Tuning a nanobody against an ascorbate-specific PTS EIIA component

The target is the EIIA component of the ascorbate-specific phosphotransferase system (PTS) from Oceanotoga, or possibly one domain of it.

Target sequence: MSGKHYLEAVFLNEIIPLQNIKTNINAENWEQAVRISGELLLKNKSIKENYILKMIENVKKYGPYIVISPGIALAHAESSDDVLKNDISMIILKNGVKFGNKANDPVKIIISFSAKESKSHLKILSKLSEIMDNKDFYKKITNINKSEEIYTFINK

Starting nanobody sequence: EVQLQASGGGLVQAGGSLRLSCAASGSNFKPPETAWYRQSPGKERELVAKSFKGSTSYADSVKGRFTISNDAAKNTVDLQMNSLKPEDTAVYYCNAKIVLRVGRLRALFEVWGQGTQVTVSS

Modelled complex:
Amino acid sequence: MSGKHYLEAVFLNEIIPLQNIKTNINAENWEQAVRISGELLLKNKSIKENYILKMIENVKKYGPYIVISPGIALAHAESSDDVLKNDISMIILKNGVKFGNKANDPVKIIISFSAKESKSHLKILSKLSEIMDNKDFYKKITNINKSEEIYTFINK
Amino acid sequence: EVQLQASGGGLVQAGGSLRLSCAASGSNFKPPETAWYRQSPGKERELVAKSFKGSTSYADSVKGRFTISNDAAKNTVDLQMNSLKPEDTAVYYCNAKIVLRVGRLRALFEVWGQGTQVTVSS
């Protein structure tokens, strides 16, 4: 499929592509979880490898300022030459990991995103806020075993 | 939308002082990280001073002469520049990492100010 057809598929209200949703993931710690989530963006050629390192550094440096709802972490870094396309990934861990936030740990849902410019950050956050505004979001997502079902729930 | 406004630049004699201020539109400008950068013609933009969680750091070329600080009364991030030298001539830019809230989500967002020219004559 050409790049134009890929862009058309994204405009069909697809918030997170199916290939970027993985369930039943084993991670020993938050760093490994962020790497796994970021590798989905890398696999889509949406980022360079260094972006994953920047996301990890942001979690270490800005922990209290990273948006983590109860059980949910939102990994991202600033726009840079390491971002090739806007993209979003989601992994659901088999067992939760601690990020060091007592109010929100343990985390089972890791969302990572890349954005080419500042206004793309706002658009991505708005889309995520809409799907997470469902108060049952965490419970529903963590009880779904198949990526296809999560995809349908998120992108409906 | 948060915008940064840098001010305080100008022409000053070597050995003089200037105070740059960086203000954000809106209320409650409490960024977790603020910084000042400068750019001389034909050179890349360089970090001059950074403040993060109460810790400050400075480029070697300005250490002991420049001070970054928050002014809670004015809701600004300031750069006090003392003992200015001709080589400090540059456009100065403020930068902040801010926390942006959208619904229940909070994310870091980087904002740059427009530059303010500092010229130090010998």

Residues are numbered sequentially along each chain, not by an antibody scheme. Every structure described here, and every gain, loss or neutral effect, is a computational estimate rather than a measurement.

The starting design sits on the target mainly through CDR3. Its Leu100, Val102, Leu105, Ala107 and Phe109 lie along a target helix, between Ser118 and Met132. Nanobody Leu108 rests on target Tyr62 and Tyr65, while nanobody Glu33 and Phe52 meet target Lys61 and Tyr62. Nearby, nanobody Lys97 forms a salt bridge with target Glu78. This design is the first template, the name for the best design so far, on which each round builds and against which it is judged.

1. F52D and R104Y together are predicted to impair binding. In the template, Phe52 lies against target Lys61 and Tyr62, and Arg104 hydrogen-bonds to the backbone of target Met132. The variant cannot be placed reliably, so its contacts are unknown. Losing either the aromatic surface or the arginine's hydrogen bond could be responsible, and neither change is kept.

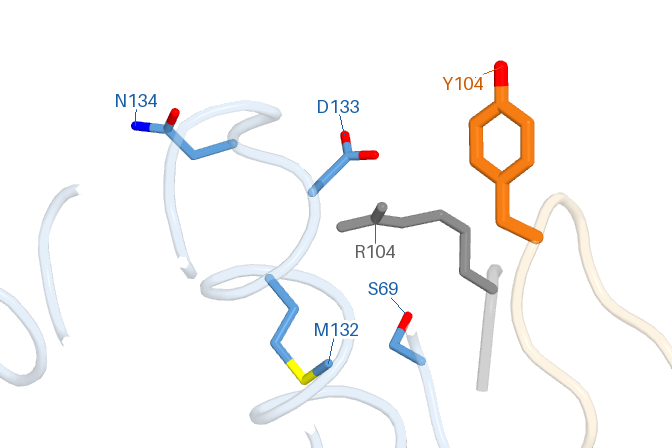
R104Y, laid onto the earlier design's pose near target Ser69, Met132, Asp133 and Asn134, with the old side chain gray, the new one orange and target residues blue. Dashes in these pictures mark polar contacts in a single prediction; the text counts only contacts that most of the models share.

2. P32I brings a predicted gain. Pro32, in CDR1, has no consistent contact with the target, whereas isoleucine reaches target Tyr62. A branched hydrocarbon suits an aromatic ring, and covering more of this one plausibly explains the benefit. Nanobody Phe109 also trades its contact with target Ser118 for Leu122 and Leu125. The variant becomes the template.

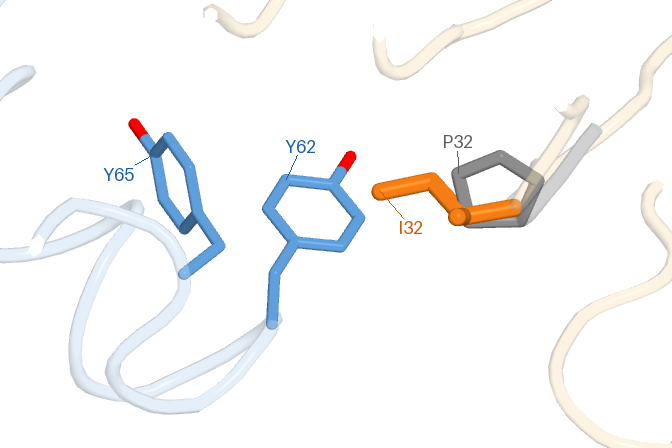
P32I beside target Tyr62 and Tyr65.

3. Pairing E33D with F52Q gives a predicted loss. The template's Glu33 forms a salt bridge with target Lys61 and a hydrogen bond with Tyr62, and its Phe52 touches both. No dependable binding mode emerges for the variant. Aspartate keeps the charge but may be too short, while glutamine gives up the ring. Their effects cannot be separated, and the template stands.

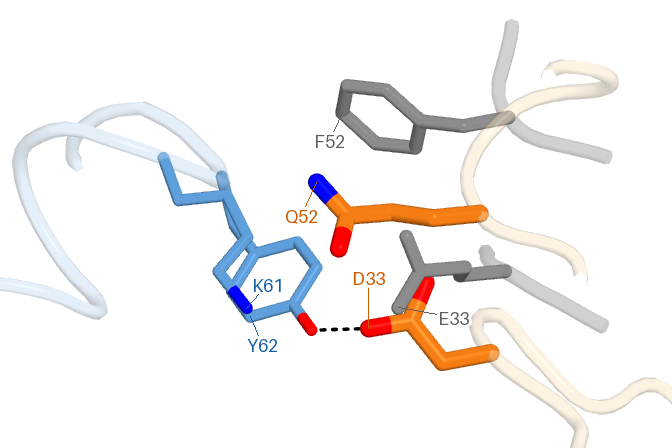
E33D and F52Q with target Lys61 and Tyr62.

4. A107Q with L108V is predicted to impair binding severely. Nanobody Ala107 fits against target His76 and Leu125. Its neighbour Leu108 touches target Asn58, Tyr62 and Tyr65 and makes a backbone hydrogen bond to His76. The variant's position is uncertain, but glutamine may crowd a small space, and valine may fall short of the tyrosines. Both changes are dropped.

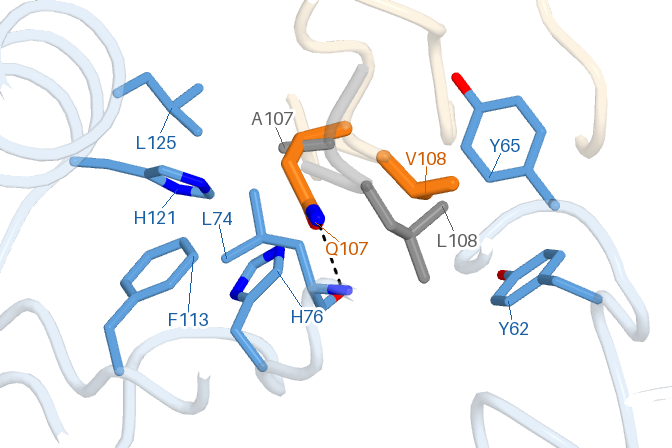
A107Q and L108V among target Tyr62, Tyr65, Leu74, His76, Phe113, His121 and Leu125.

5. L108D alone produces a large predicted loss. The leucine nestled against target Tyr62 and Tyr65 becomes a short, charged residue, and the complex no longer models convincingly. Burying a carboxylate is costly because it must shed water, so this site probably needs nonpolar bulk. The template keeps Leu108.

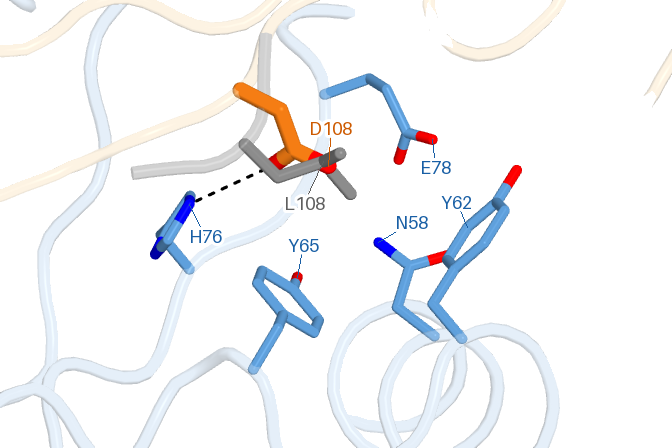
L108D with target Asn58, Tyr62, Tyr65, His76 and Glu78.

6. E110L is predicted to impair binding. Nanobody Glu110 lies against target Glu78, so removing one of two neighbouring acids might seem helpful, yet the leucine variant has no well-defined placement. The contacts do not explain this result. The glutamate stays.

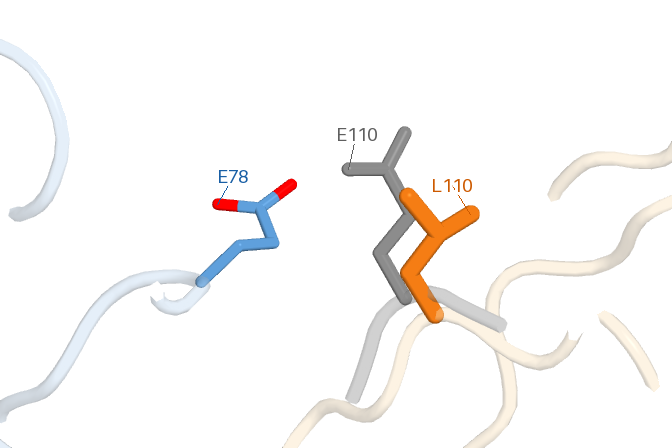
E110L next to target Glu78.

7. For F52Y, the outcome is a predicted loss. Tyrosine adds only a hydroxyl to the ring that meets target Lys61 and Tyr62, but the variant cannot be positioned with confidence. The site may accommodate polar groups poorly, which would also fit the aspartate and glutamine tried here alongside other changes. The template retains Phe52.

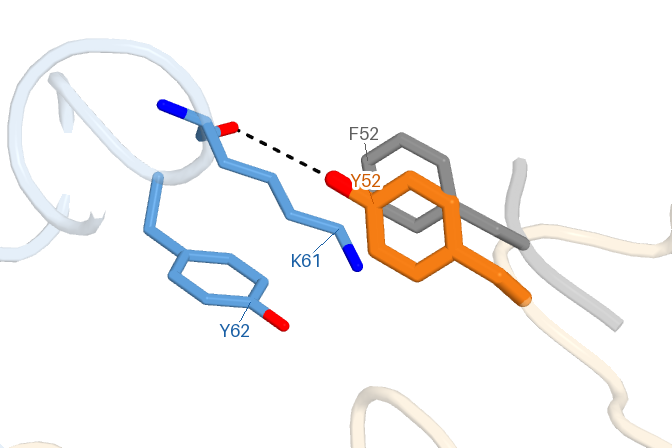
F52Y beside target Lys61 and Tyr62.

8. I32S is predicted to impair binding greatly. Serine is small and polar, lacking the hydrocarbon that nanobody Ile32 lays against target Tyr62, and no trustworthy arrangement is found. Together with round 2, this suggests that nonpolar reach matters at this position. Isoleucine is retained.

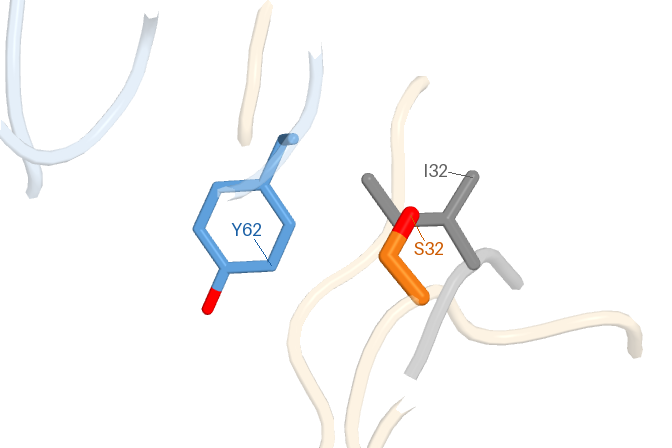
I32S next to target Tyr62.

9. V99I is predicted to improve binding. Nanobody Val99 touches target Tyr65 in the starting design but no longer does so steadily in the template. Isoleucine, one carbon larger, restores that contact. Nanobody Arg106 also gains a hydrogen bond to the backbone of target Val67 and a contact with Ile68. Meanwhile, nanobody Ala107 reaches target His121, and nanobody Leu105 leaves target Ile68. The extra bulk may help seat the whole loop, and the variant becomes the template.

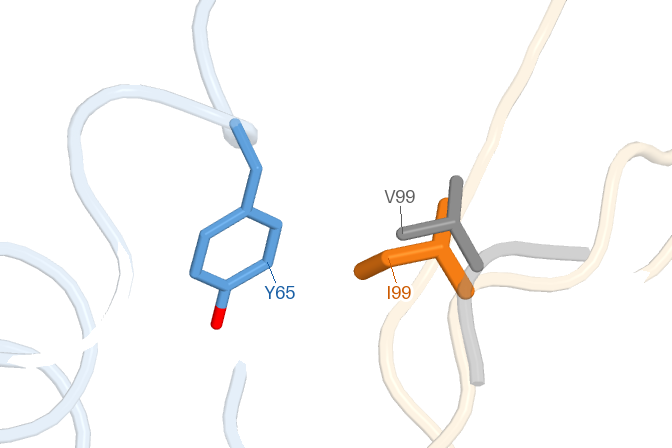
V99I beside target Tyr65.

10. A large predicted loss follows from I32N with L105N. In the template, Ile32 covers target Tyr62, and Leu105 lies across target Leu125, Leu128, Ser129 and Met132. With an amide at each site, the nanobody has no reliable placement. Both changes probably mismatch largely nonpolar surfaces, though their shares of the loss are unknown. Neither is carried forward.

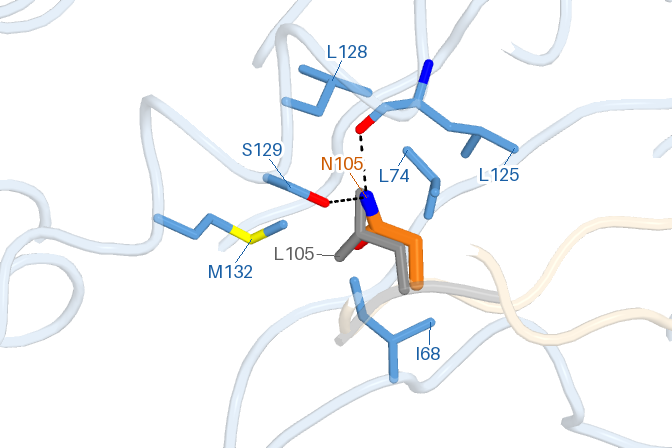
L105N among target Ile68, Leu74, Leu125, Leu128, Ser129 and Met132.

11. R106I results in a predicted loss. Nanobody Arg106 hydrogen-bonds to the backbone of target Tyr65 and Val67 and leans on Ile68. Isoleucine only grazes target Tyr65, Ile68, Leu74 and His76, and nanobody Ala107 loses target His121. This target loop appears to favor a long hydrogen-bond donor over plain hydrocarbon, so the arginine remains.

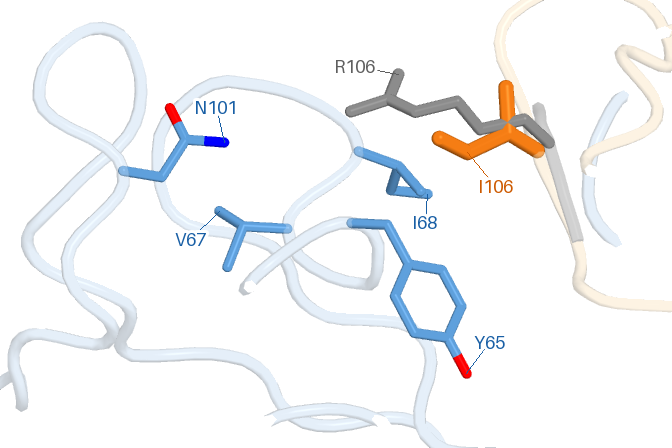
R106I with target Tyr65, Val67, Ile68 and Asn101.

12. L100R is predicted to impair binding. The template's Leu100 only brushes target Leu122, and arginine does no more. Nanobody Leu105 gains target Leu74, but nanobody Ala107 and Phe109 lose target His121 and Ser118, respectively. In this setting, the new charge seems to find no partner to offset those losses. The template is unchanged.

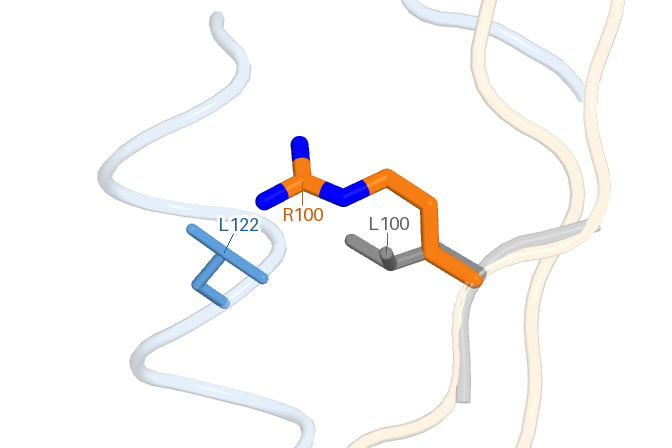
L100R near target Leu122.

13. L100R combined with L105V yields a predicted gain. Where Leu100 hardly meets the target, Arg100 now hydrogen-bonds to target Ser118, at both backbone and side chain, and to His121, while lying against His121 and Leu125. Nanobody Val105 keeps target Leu125, Leu128 and Ser129 but gives up Met132. New hydrogen bonds link the backbone of nanobody Val102 to target Ser129, and nanobody Lys97 to target Tyr62. In exchange, that lysine approaches the like charge of target Lys61, and nanobody Ala107 and Phe109 shed some helix contacts. Comparison with round 12 suggests that the smaller valine lets the loop settle where arginine finds partners, although L105V is not tested alone. Both changes enter the template.

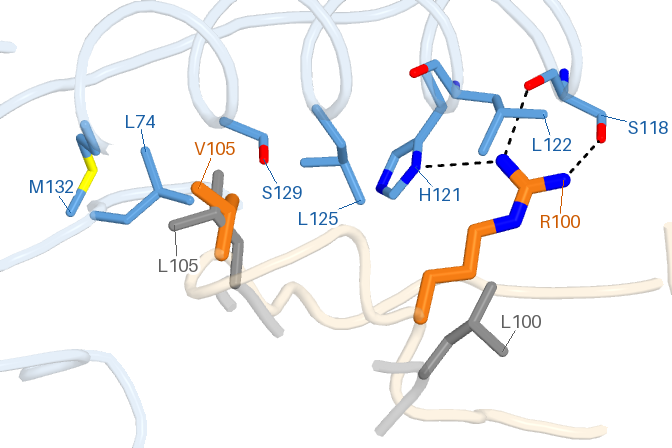
L100R and L105V with target Leu74, Ser118, His121, Leu122, Leu125, Ser129 and Met132.

14. K30S leaves predicted binding about the same. Neither lysine nor serine makes a lasting target contact at this CDR1 position, which probably explains why size and charge matter little. The template keeps Lys30.

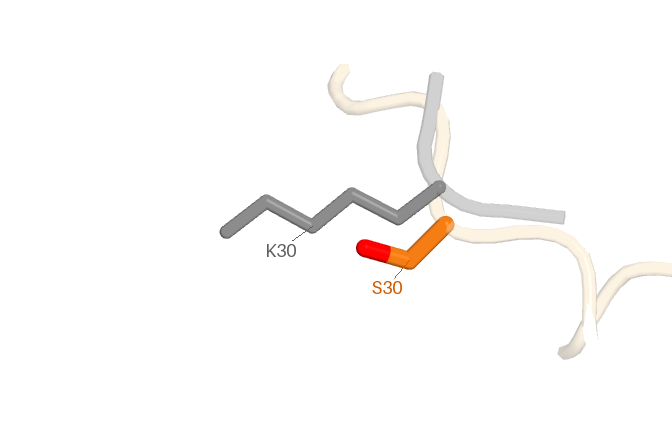
K30S, with no target residue close enough to be drawn.

15. F109Y is predicted to be roughly neutral. Both rings rest against target Ser118 and His121, and tyrosine adds a hydrogen bond to that serine. The bond may merely repay the cost of taking the hydroxyl out of water. Phe109 stays in the template.

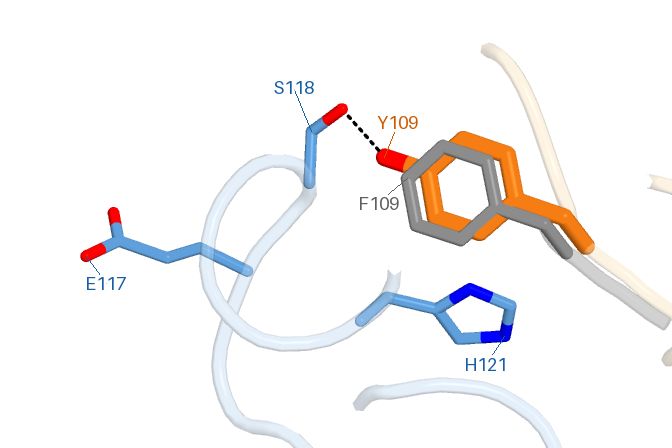
F109Y beside target Glu117, Ser118 and His121.

The best design overall is the template from round 13. It carries P32I, V99I, L100R and L105V, and is predicted to bind far better than the starting design, with a confidently modelled interface.

Final nanobody sequence: EVQLQASGGGLVQAGGSLRLSCAASGSNFKPIETAWYRQSPGKERELVAKSFKGSTSYADSVKGRFTISNDAAKNTVDLQMNSLKPEDTAVYYCNAKIIRRVGRVRALFEVWGQGTQVTVSS

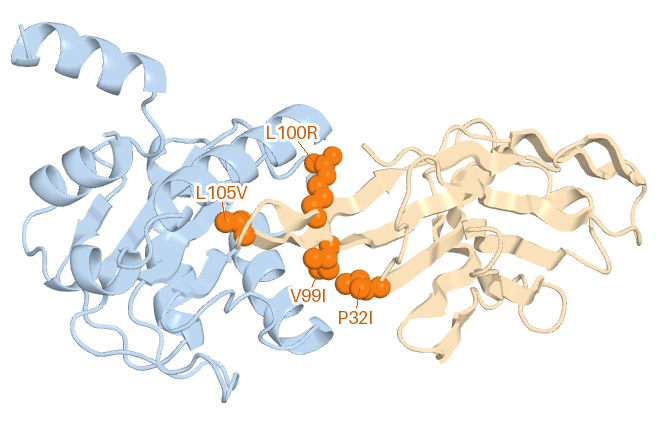
The whole final complex, with the target pale blue, the nanobody pale orange and the side chains that differ from the start as orange spheres.

The predictions favor a binder that covers target Tyr62 and Tyr65 with nonpolar side chains of sufficient reach: isoleucine at nanobody positions 32 and 99, phenylalanine at 52 and leucine at 108. Polar contacts surround this patch. Nanobody Glu33 pairs with target Lys61, nanobody Lys97 pairs with target Glu78, and nanobody Arg106 holds the backbone of the target loop from Tyr65 to Ile68.

Along the target helix around Leu125, they favor compact nonpolar residues, namely nanobody Val102, Val105 and Ala107, with either phenylalanine or tyrosine at 109. Arginine at 100 is favored when position 105 is valine, but not when it is leucine, so these positions are best chosen together.

The predictions argue against polar replacements at nanobody positions 32, 52 and 108, and against exchanging Arg106 or Glu110 for the hydrophobic residues tried. Aspartate at 33, tyrosine at 104, asparagine at 105 and glutamine at 107 also warrant caution, though each appears only alongside another change.